# Side-chain variants of a minibinder against the aldehyde stress regulator AdhR

The starting design was a 74-residue minibinder that laid two helices, joined by a loop, against the bacterial aldehyde stress transcriptional regulator AdhR. All structures and binding effects described here were predicted by computation, and none was measured in a laboratory.

Target sequence: MNIAQVAKQFGLTAATLRYYERVGLIPPVKRKESGIRDYDEEDIKWIEFIKCMRNAGLSIEALIEYTTLFTEGDRTVEARKNILADERQRLIEKRKEIDDTIKRLDTKIDDYDGKLRENEAKLKSRPKTESLHG

Starting design: GIEAIRAAIEALRQRYDELLAEYERLGAQTEEDDNPPPSDRPTEAQIAEVVRQMIRILAEIRRLKAELARLEAQ

Modelled complex:
């Protein structure tokens, strides 16, 4: 596939794909004799992996290091695993922060409901016509 | 300290993501199949500046991560 076809498939620009290769986010893409980039099936799988991991919140510099180590071959398998494990831990810490925020919102919502229920209880303990004029 | 370095790294990650979104936006304006309005077309200098900032941020993140690793090994 050429760069324009790949850019369209992933909702990226050709400029972004060139940048990804330049900074080492994806491995070097083979070129035809004409000099035009020729993306193969493995290049497509790599771009999909990077886009998926970025959408999941993995850091750009970690993915660049991962890609660099991958191109160095099987000697770096443990180092690559460690990069992913570190990013997994970072995401777990972010999840905890989100969970804490959700808990704070739950408390605020319960306080609001409690105040509403308290007001309703006061109305029910009085004559019906009084509560309707409220 | 270690927590200040971690916070600085995370702030740089967020800034990088903002710049990358800007870079993608600028690229979309220059690479449409249809002719975009000439008055809205970004300059090569504007695009090059965003790229320079992104590369500088990556270098700083690398430096801070190396310092963090050194401190955590003590």
């Amino acid at each position: 596939m050429n760069i324009a076809q790949v850019a369209k498939q992933f909702g990226l620009t050709a400029a972004t794909l060139r940048y990804y290769e330049r900074v080492g986010l994806i491995p070097p893409v083979k070129r035809k004799e004409s000099g035009i980039r020729d993306y193969d099936e493995e290049d497509i799988k790599w771009i999909e992996f990077i886009k998926c991991m970025r959408n999941a919140g993995l850091s750009i510099e970690a993915l660049i290091e991962y890609t660099t180590l991958f191109t160095e071959g099987d000697r770096t398998v443990e180092a690559r695993k460690n990069i992913l494990a570190d990013e997994r831990q970072r995401l777990i810490e972010k999840r905890k922060e989100i969970d804490d925020t959700i808990k704070r919102l739950d408390t605020k919502i319960d306080d609001y409901d409690g105040k509403l229920r308290e007001n309703e209880a006061k109305l029910k303990s009085r004559p019906k016509t009084e509560s309707l004029h409220g | 300290g270690i927590e200040a370095i971690r916070a600085a790294i995370e702030a740089l990650r967020q800034r990088y993501d903002e710049l990358l979104a800007e870079y993608e936006r600028l690229g979309a304006q220059t690479e449409e199949d249809d002719n975009p309005p000439p008055s809205d077309r970004p300059t090569e200098a504007q695009i090059a500046e965003v790229v320079r900032q992104m590369i500088r941020i990556l270098a700083e993140i690398r430096r801070l991560k190396a310092e963090l690793a050194r401190l955590e090994a003590q």

On the binder's first helix, Glu10 formed salt bridges with target Arg90 and Lys94, Arg13 with target Glu61 and Glu87, and Asp17 with target Arg54. Binder Tyr16, Tyr23, Val51 and Met54 gathered around target Tyr19, while binder Glu24 rested against target Thr16. From the second helix, Leu58, Ile61 and Lys65 met the target surface around Glu61.

Each trial introduced one or two mutations into the running best, initially the starting design, and was compared with it.

## The two helical faces

For the E10W variant, the predicted strength of binding shrank sharply. Binder Glu10 had offered a carboxylate to the positively charged target residues Arg90 and Lys94. The variant could not be placed reliably on the target, so the contacts of the tryptophan were unknown. A bulky aromatic ring may have been a poor match for this polar patch. The starting design was retained.

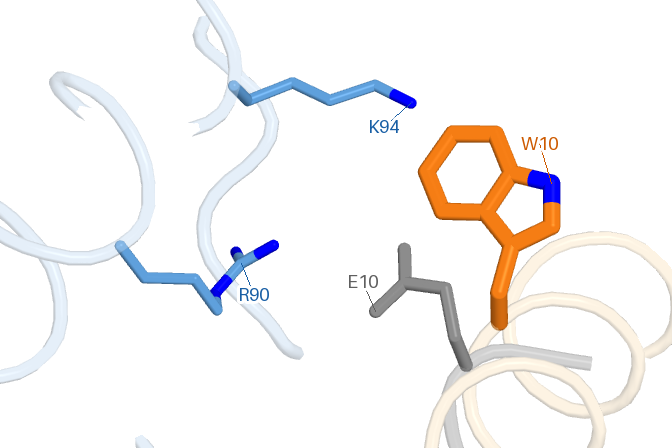
E10W beside target Arg90 and Lys94, with the old side chain in gray, the new one in orange and the target residues in blue. The close-ups each come from a single predicted structure, whose polar contacts are dashed; the text follows the consensus of the predictions, so the two can differ.

In the calculations, E24V/L58F appeared to compromise binding severely. Binder Glu24 had lain against target Thr16, and binder Leu58 against target Ile60, Glu61 and Ile64. No dependable arrangement emerged for the variant. Valine is less favorable in a helix than glutamate, and phenylalanine needs more room than leucine, so either mutation could have contributed. Neither was kept.

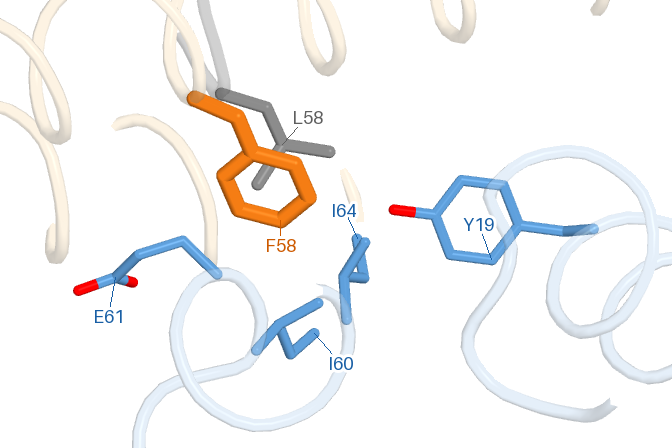
L58F with target Tyr19, Ile60, Glu61 and Ile64.

When R13N/L20F was introduced into the binder, binding to the target was predicted to weaken. Besides its salt bridges, binder Arg13 had leaned on target Ser59 and Arg90, whereas binder Leu20 had only grazed target Tyr19 and Arg54. A short, neutral asparagine would be unlikely to replace the arginine's charge pairing. However, the variant's placement was uncertain and the trial did not separate the mutations, which were both dropped.

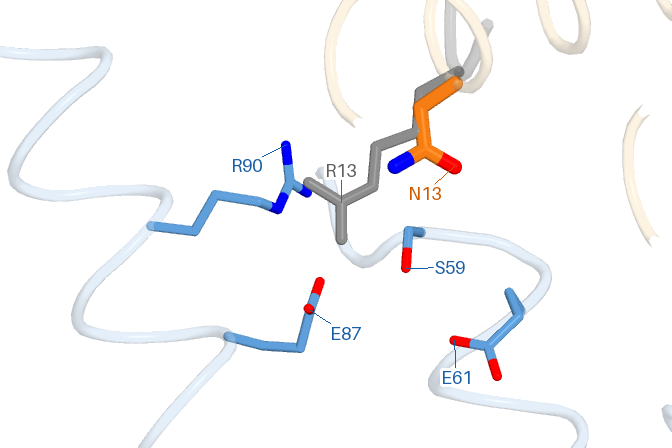
R13N with target Ser59, Glu61, Glu87 and Arg90.

Predicted affinity after I61R stood far below that of the running best. Binder Ile61 had rested against target Glu61, which shared its number by coincidence. Although arginine can pair with glutamate, the modelling yielded no trustworthy pose. That glutamate already had binder Arg13 and Lys65 as partners, so a compact, uncharged neighbor may have suited it better than a further charge. Isoleucine was retained.

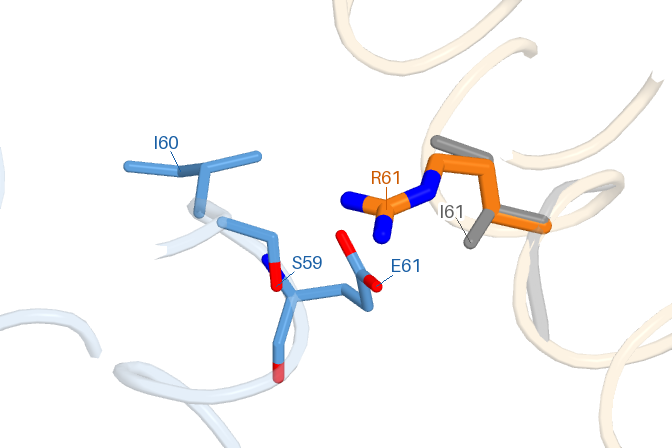
I61R, with the variant superimposed on the earlier design's pose, beside target Ser59, Ile60 and Glu61.

As a variant of the running best, Y23L was predicted to be a much stronger binder of the target. Binder Tyr23 had hydrogen-bonded to the backbone of target Ala15 and touched target Ala15, Thr16 and Tyr19. Leucine kept only the contact with Tyr19, and elsewhere binder Arg13 lost its salt bridge to target Glu87. These losses did not explain the gain, though a smaller aliphatic side chain may have let the helix sit more comfortably. Y23L entered the running best.

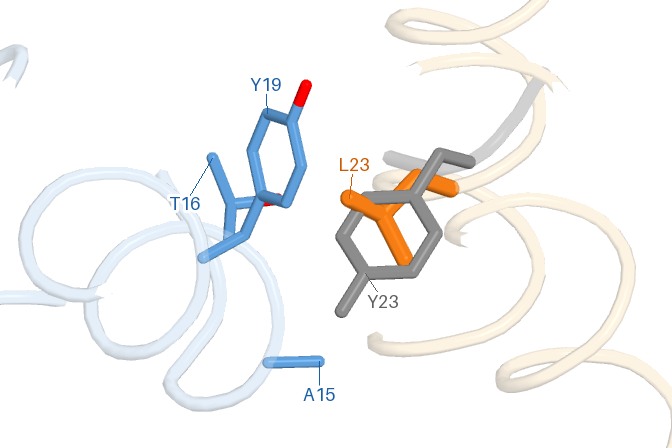
Y23L with target Ala15, Thr16 and Tyr19.

Carrying D17W/L20I, the binder was impaired in predicted binding relative to the running best. At binder position 17, the salt bridge to target Arg54 gave way to a tryptophan lying against target Arg54, Ile60 and Leu63. Binder Ile20 met target Tyr19, where leucine had only brushed target Thr16 and Tyr20. Binder Glu32 also gained a hydrogen bond to the backbone of target Ala14, while binder Leu58 left target Val23. The added nonpolar contact may not have repaid the lost charge pair, but the isoleucine could also have been responsible. The pair was discarded.

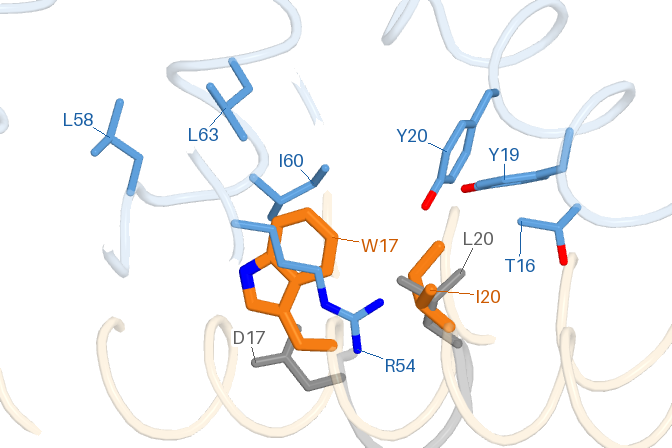
D17W/L20I with target Thr16, Tyr19, Tyr20, Arg54, Leu58, Ile60 and Leu63.

## The connecting loop and the surroundings of target Tyr19

For the E32P/I55E variant, the computed strength of binding grew. In the binder's loop, Glu32 had touched target Ala14, and proline settled against target Ala4 instead. Binder Ile55 had skimmed target Tyr19, Arg22 and Val23, whereas glutamate formed a salt bridge with Arg22. Binder Leu20 gained contact with target Tyr19, and binder Glu24 and Leu58 withdrew from target Thr16 and Val23, respectively. A stiffer loop and a new charge pair were both plausible causes. The two mutations were carried forward together.

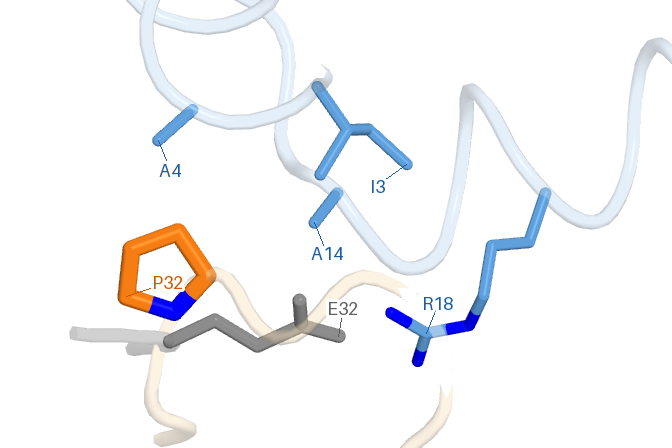
E32P with target Ile3, Ala4, Ala14 and Arg18.

According to the modelling, R13K/L23F appeared to weaken binding greatly. Binder Lys13 preserved the salt bridge to target Glu61 but not the one to Glu87, which arginine had regained in the running best. It also stayed near the like charge of target Arg90 without packing against it. Binder Phe23 spread from target Tyr19 onto Ala15 and Thr16, much as tyrosine had. Binder Pro32 left target Ala4, although binder Glu24 and Lys65 gained contacts with target Thr16 and Glu65, respectively. Lysine's shorter reach, the return of an aromatic ring, or both may have been costly, and neither mutation was adopted.

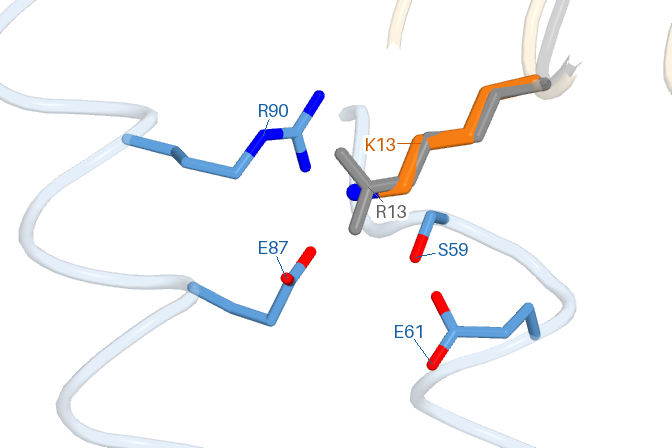
R13K with target Ser59, Glu61, Glu87 and Arg90.

With L20F introduced alone, binding to the target was expected to stay about the same. Binder Leu20 had contacted target Tyr19 and Ile60. Phenylalanine lay against target Thr16, Tyr19 and Tyr20, and binder Val51 picked up target Arg22. The site seemed to accept either hydrophobic residue, which pointed to R13N as the likelier liability in R13N/L20F, although that trial had used a different background. Leucine stayed.

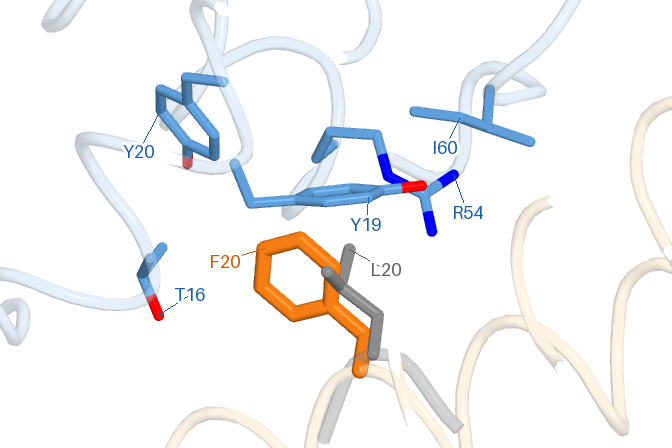
L20F with target Thr16, Tyr19, Tyr20, Arg54 and Ile60.

Computed affinity after E55I stood roughly level with that of the running best. The restored isoleucine exchanged the salt bridge with target Arg22 for packing against the same residue. Binder Leu58 recovered target Val23, and binder Leu20 lost target Tyr19. Because this reversion left Pro32 in place, it suggested that the proline had supplied most of the benefit of E32P/I55E. The running best kept Glu55.

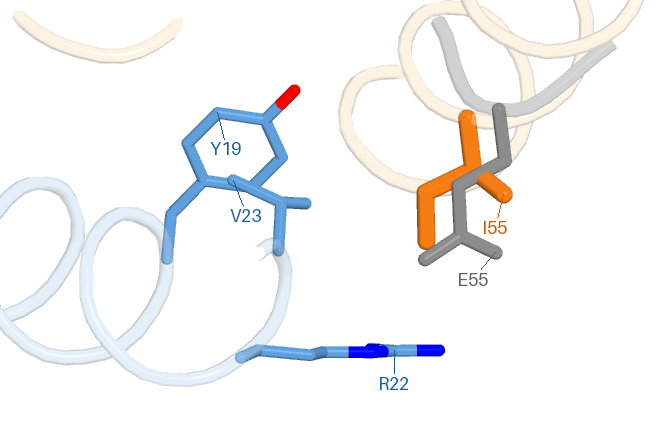
E55I with target Tyr19, Arg22 and Val23.

## Charged positions on the first helix

As a variant of the running best, R13V was modelled as a weaker binder of the target. Binder Arg13 had paired with target Glu61 and Glu87 and lain along target Ser59 and Arg90. Valine made no lasting contact, and the neighboring salt bridge from binder Glu10 to target Lys94 also disappeared. Together with the asparagine and lysine variants, this single mutation suggested that the site favored arginine's length and broad, positively charged tip. Arg13 was retained.

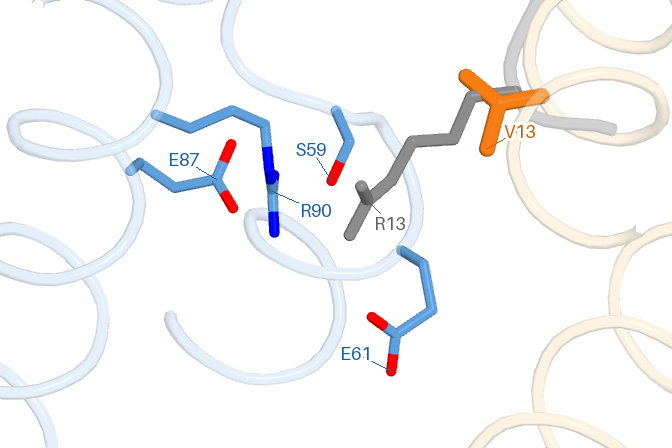
R13V with target Ser59, Glu61, Glu87 and Arg90.

Carrying E10R, the binder was essentially unchanged in predicted binding. The charge reversal removed the salt bridges to target Arg90 and Lys94, and arginine found no stable partner on the target. Those bridges therefore seemed dispensable in this background. The large penalty for E10W may have reflected the tryptophan itself or a less tolerant starting design. The running best kept Glu10.

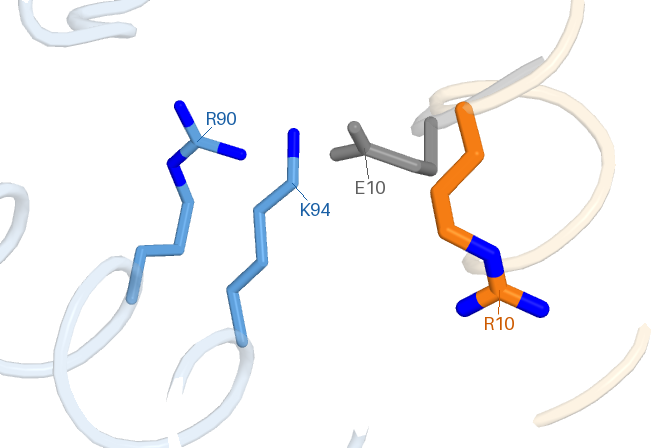
E10R with target Arg90 and Lys94.

For the E24D variant, the modelled strength of binding persisted. Binder Glu24 had rested against target Leu12 and Thr13. The shorter aspartate hydrogen-bonded to the backbone of target Thr13 and to the side chains of target Thr13 and Thr16. Such bonds often merely replace bonds to water, which may explain why they brought no clear advantage. The mutation was not taken up.

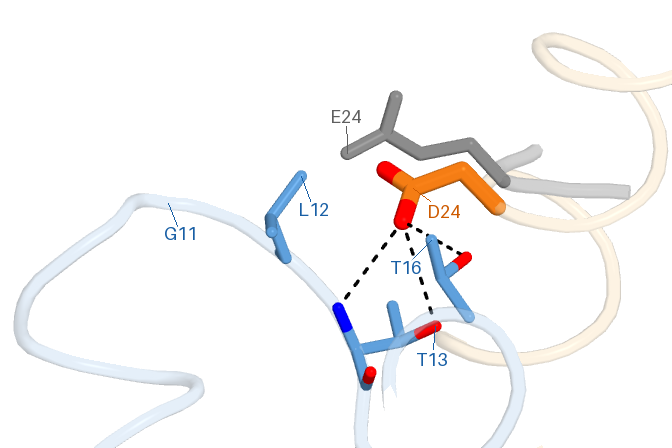
E24D with target Gly11, Leu12, Thr13 and Thr16.

## Packing sites across the loop and helices

In the calculations, P36I/L58F appeared to compromise binding heavily. Binder Pro36 had sat against target Arg18, but isoleucine held no consistent contact. Nearby, binder Asp33 lost its backbone hydrogen bond to target Arg18, and binder Asp34 lost both its backbone hydrogen bond to target Arg37 and its contact with target Ile36. Binder Phe58 touched target Glu61 and Ile64, as leucine had. The pattern suggested that proline had shaped the loop for binding, yet L58F had now appeared in two strongly disfavored variants and could not be cleared. Both mutations were rejected.

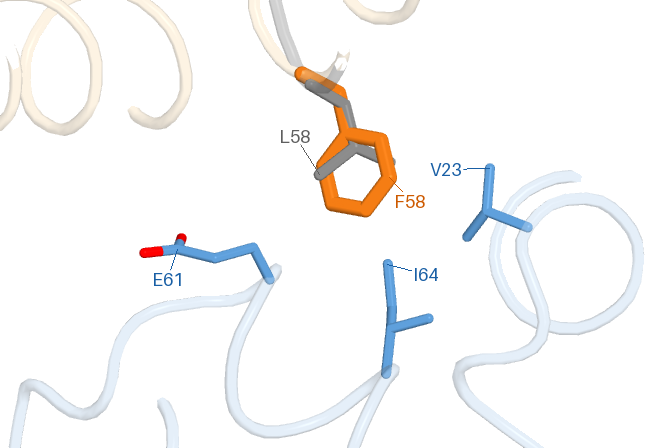
L58F with target Val23, Glu61 and Ile64.

When E24L was introduced into the binder, binding to the target was predicted to remain much as before. Leucine lay against target Leu12 and Thr13 just as glutamate had, while binder Leu20 lost contact with target Tyr19. A negative charge thus seemed unnecessary at binder position 24, and a nonpolar side chain offered no evident benefit. Glu24 remained.

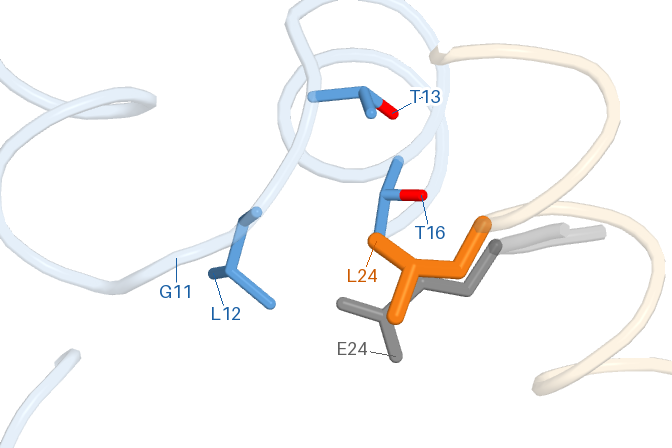
E24L with target Gly11, Leu12, Thr13 and Thr16.

Modelled affinity after I61E stood below that of the running best. The new glutamate still touched target Glu61, bringing two acidic side chains together. Binder Arg13 lost its salt bridge to that target residue, and binder Arg62 formed one instead. Repulsion may have disturbed the local charge network. Since arginine had also fared poorly here, the position appeared to prefer an uncharged residue, and isoleucine was kept.

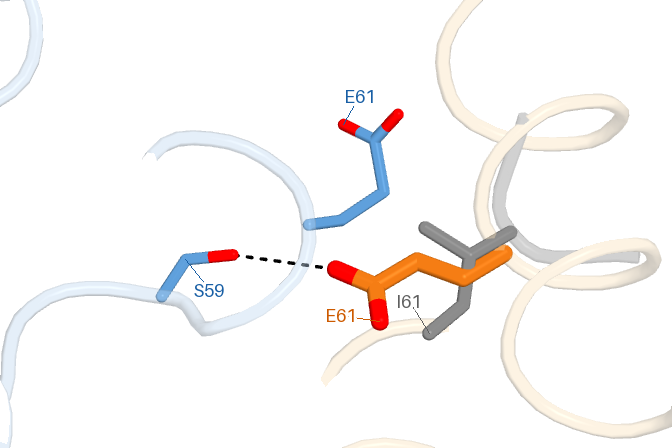
I61E with target Ser59 and Glu61.

As a variant of the running best, Y16H was computed to be a stronger binder of the target. Like tyrosine, histidine hydrogen-bonded to target Tyr19 and nestled against target Tyr19 and Ile60. The differences lay nearby, where binder Leu20 reached target Tyr20, binder Leu23 reached target Ala15, and binder Val51 reached target Arg22. The smaller ring may have preserved the polar interaction while allowing its neighbors to approach more closely. Y16H joined the running best.

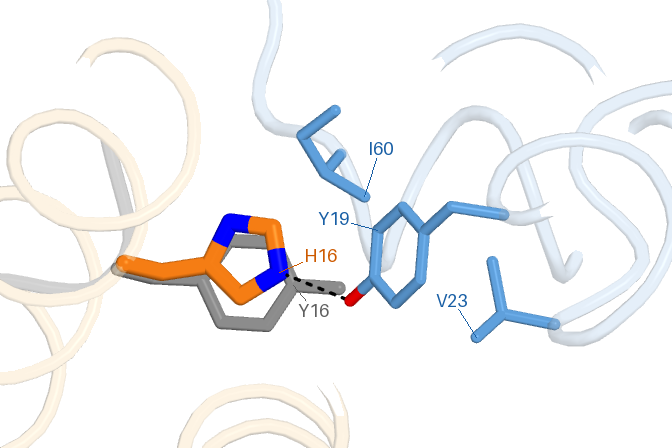
Y16H with target Tyr19, Val23 and Ile60.

Carrying N35V/V51E, the binder was about equal to the running best in predicted binding. Binder Asn35 had made only glancing contact with target Gly35 and Ile36, and valine made none that persisted. At binder position 51, glutamate gave up valine's contact with target Tyr19 but stayed against target Arg22 and formed a salt bridge with it. Binder Glu55 meanwhile ceased to pack against that arginine. Gains and losses may have offset each other, and neither mutation was carried forward.

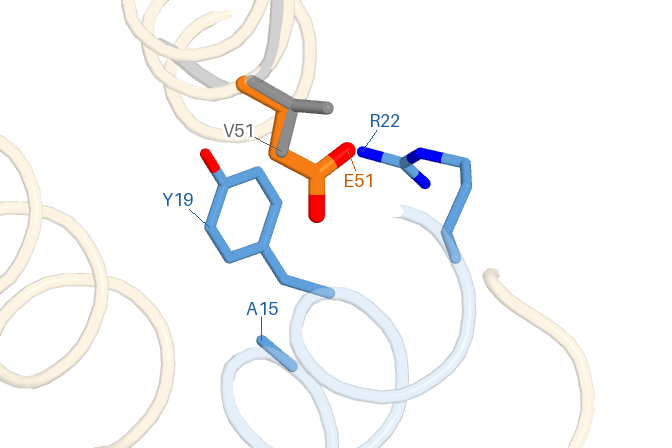
V51E with target Ala15, Tyr19 and Arg22.

## The interface as a whole

The best design overall carried Y16H/Y23L/E32P/I55E. It was predicted to bind far better than the starting design, and its interface was modelled with confidence.

Final design: GIEAIRAAIEALRQRHDELLAELERLGAQTEPDDNPPPSDRPTEAQIAEVVRQMERILAEIRRLKAELARLEAQ

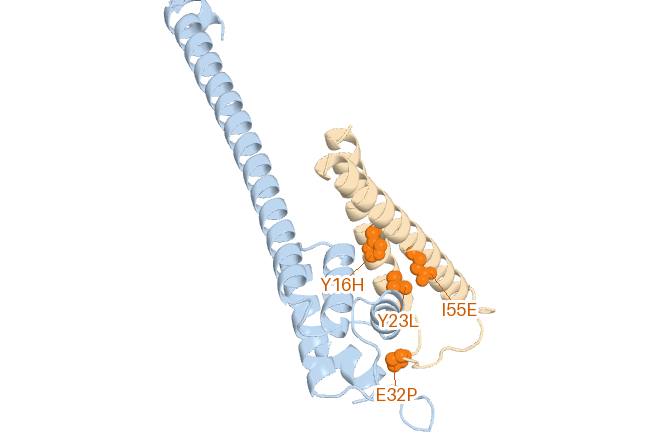
The whole final complex, with the target in pale blue, the binder in pale orange and the side chains that differ from the start as orange spheres.

Around target Tyr19, the predictions favored moderately sized side chains: a hydrogen-bonding histidine at binder position 16 and leucine at 23, each in preference to tyrosine. Binder Leu20, Val51 and Met54 completed this cluster, with phenylalanine tolerated at 20. Around target Glu61, they favored arginine at binder position 13 and a nonpolar isoleucine at 61, accompanied by Leu58 and the salt bridge from Lys65. Binder Asp17 remained paired with target Arg54. In the loop, they favored proline at 32 and the arrangement in which binder Asp33 and Pro36 met target Arg18 while binder Asp34 paired with target Arg31 and Arg37.

The predictions disfavored tryptophan at binder position 10, valine at 13 and either charge at 61. Asparagine or lysine at 13, tryptophan at 17, isoleucine at 20 or 36, valine at 24 and phenylalanine at 23 or 58 also warranted caution, though each was tested only alongside another mutation. Positions 10, 24, 51 and 55 accepted some changes of charge with little predicted effect. On the whole, the predicted gains seemed to owe more to side-chain fit and loop shape than to additional salt bridges or hydrogen bonds.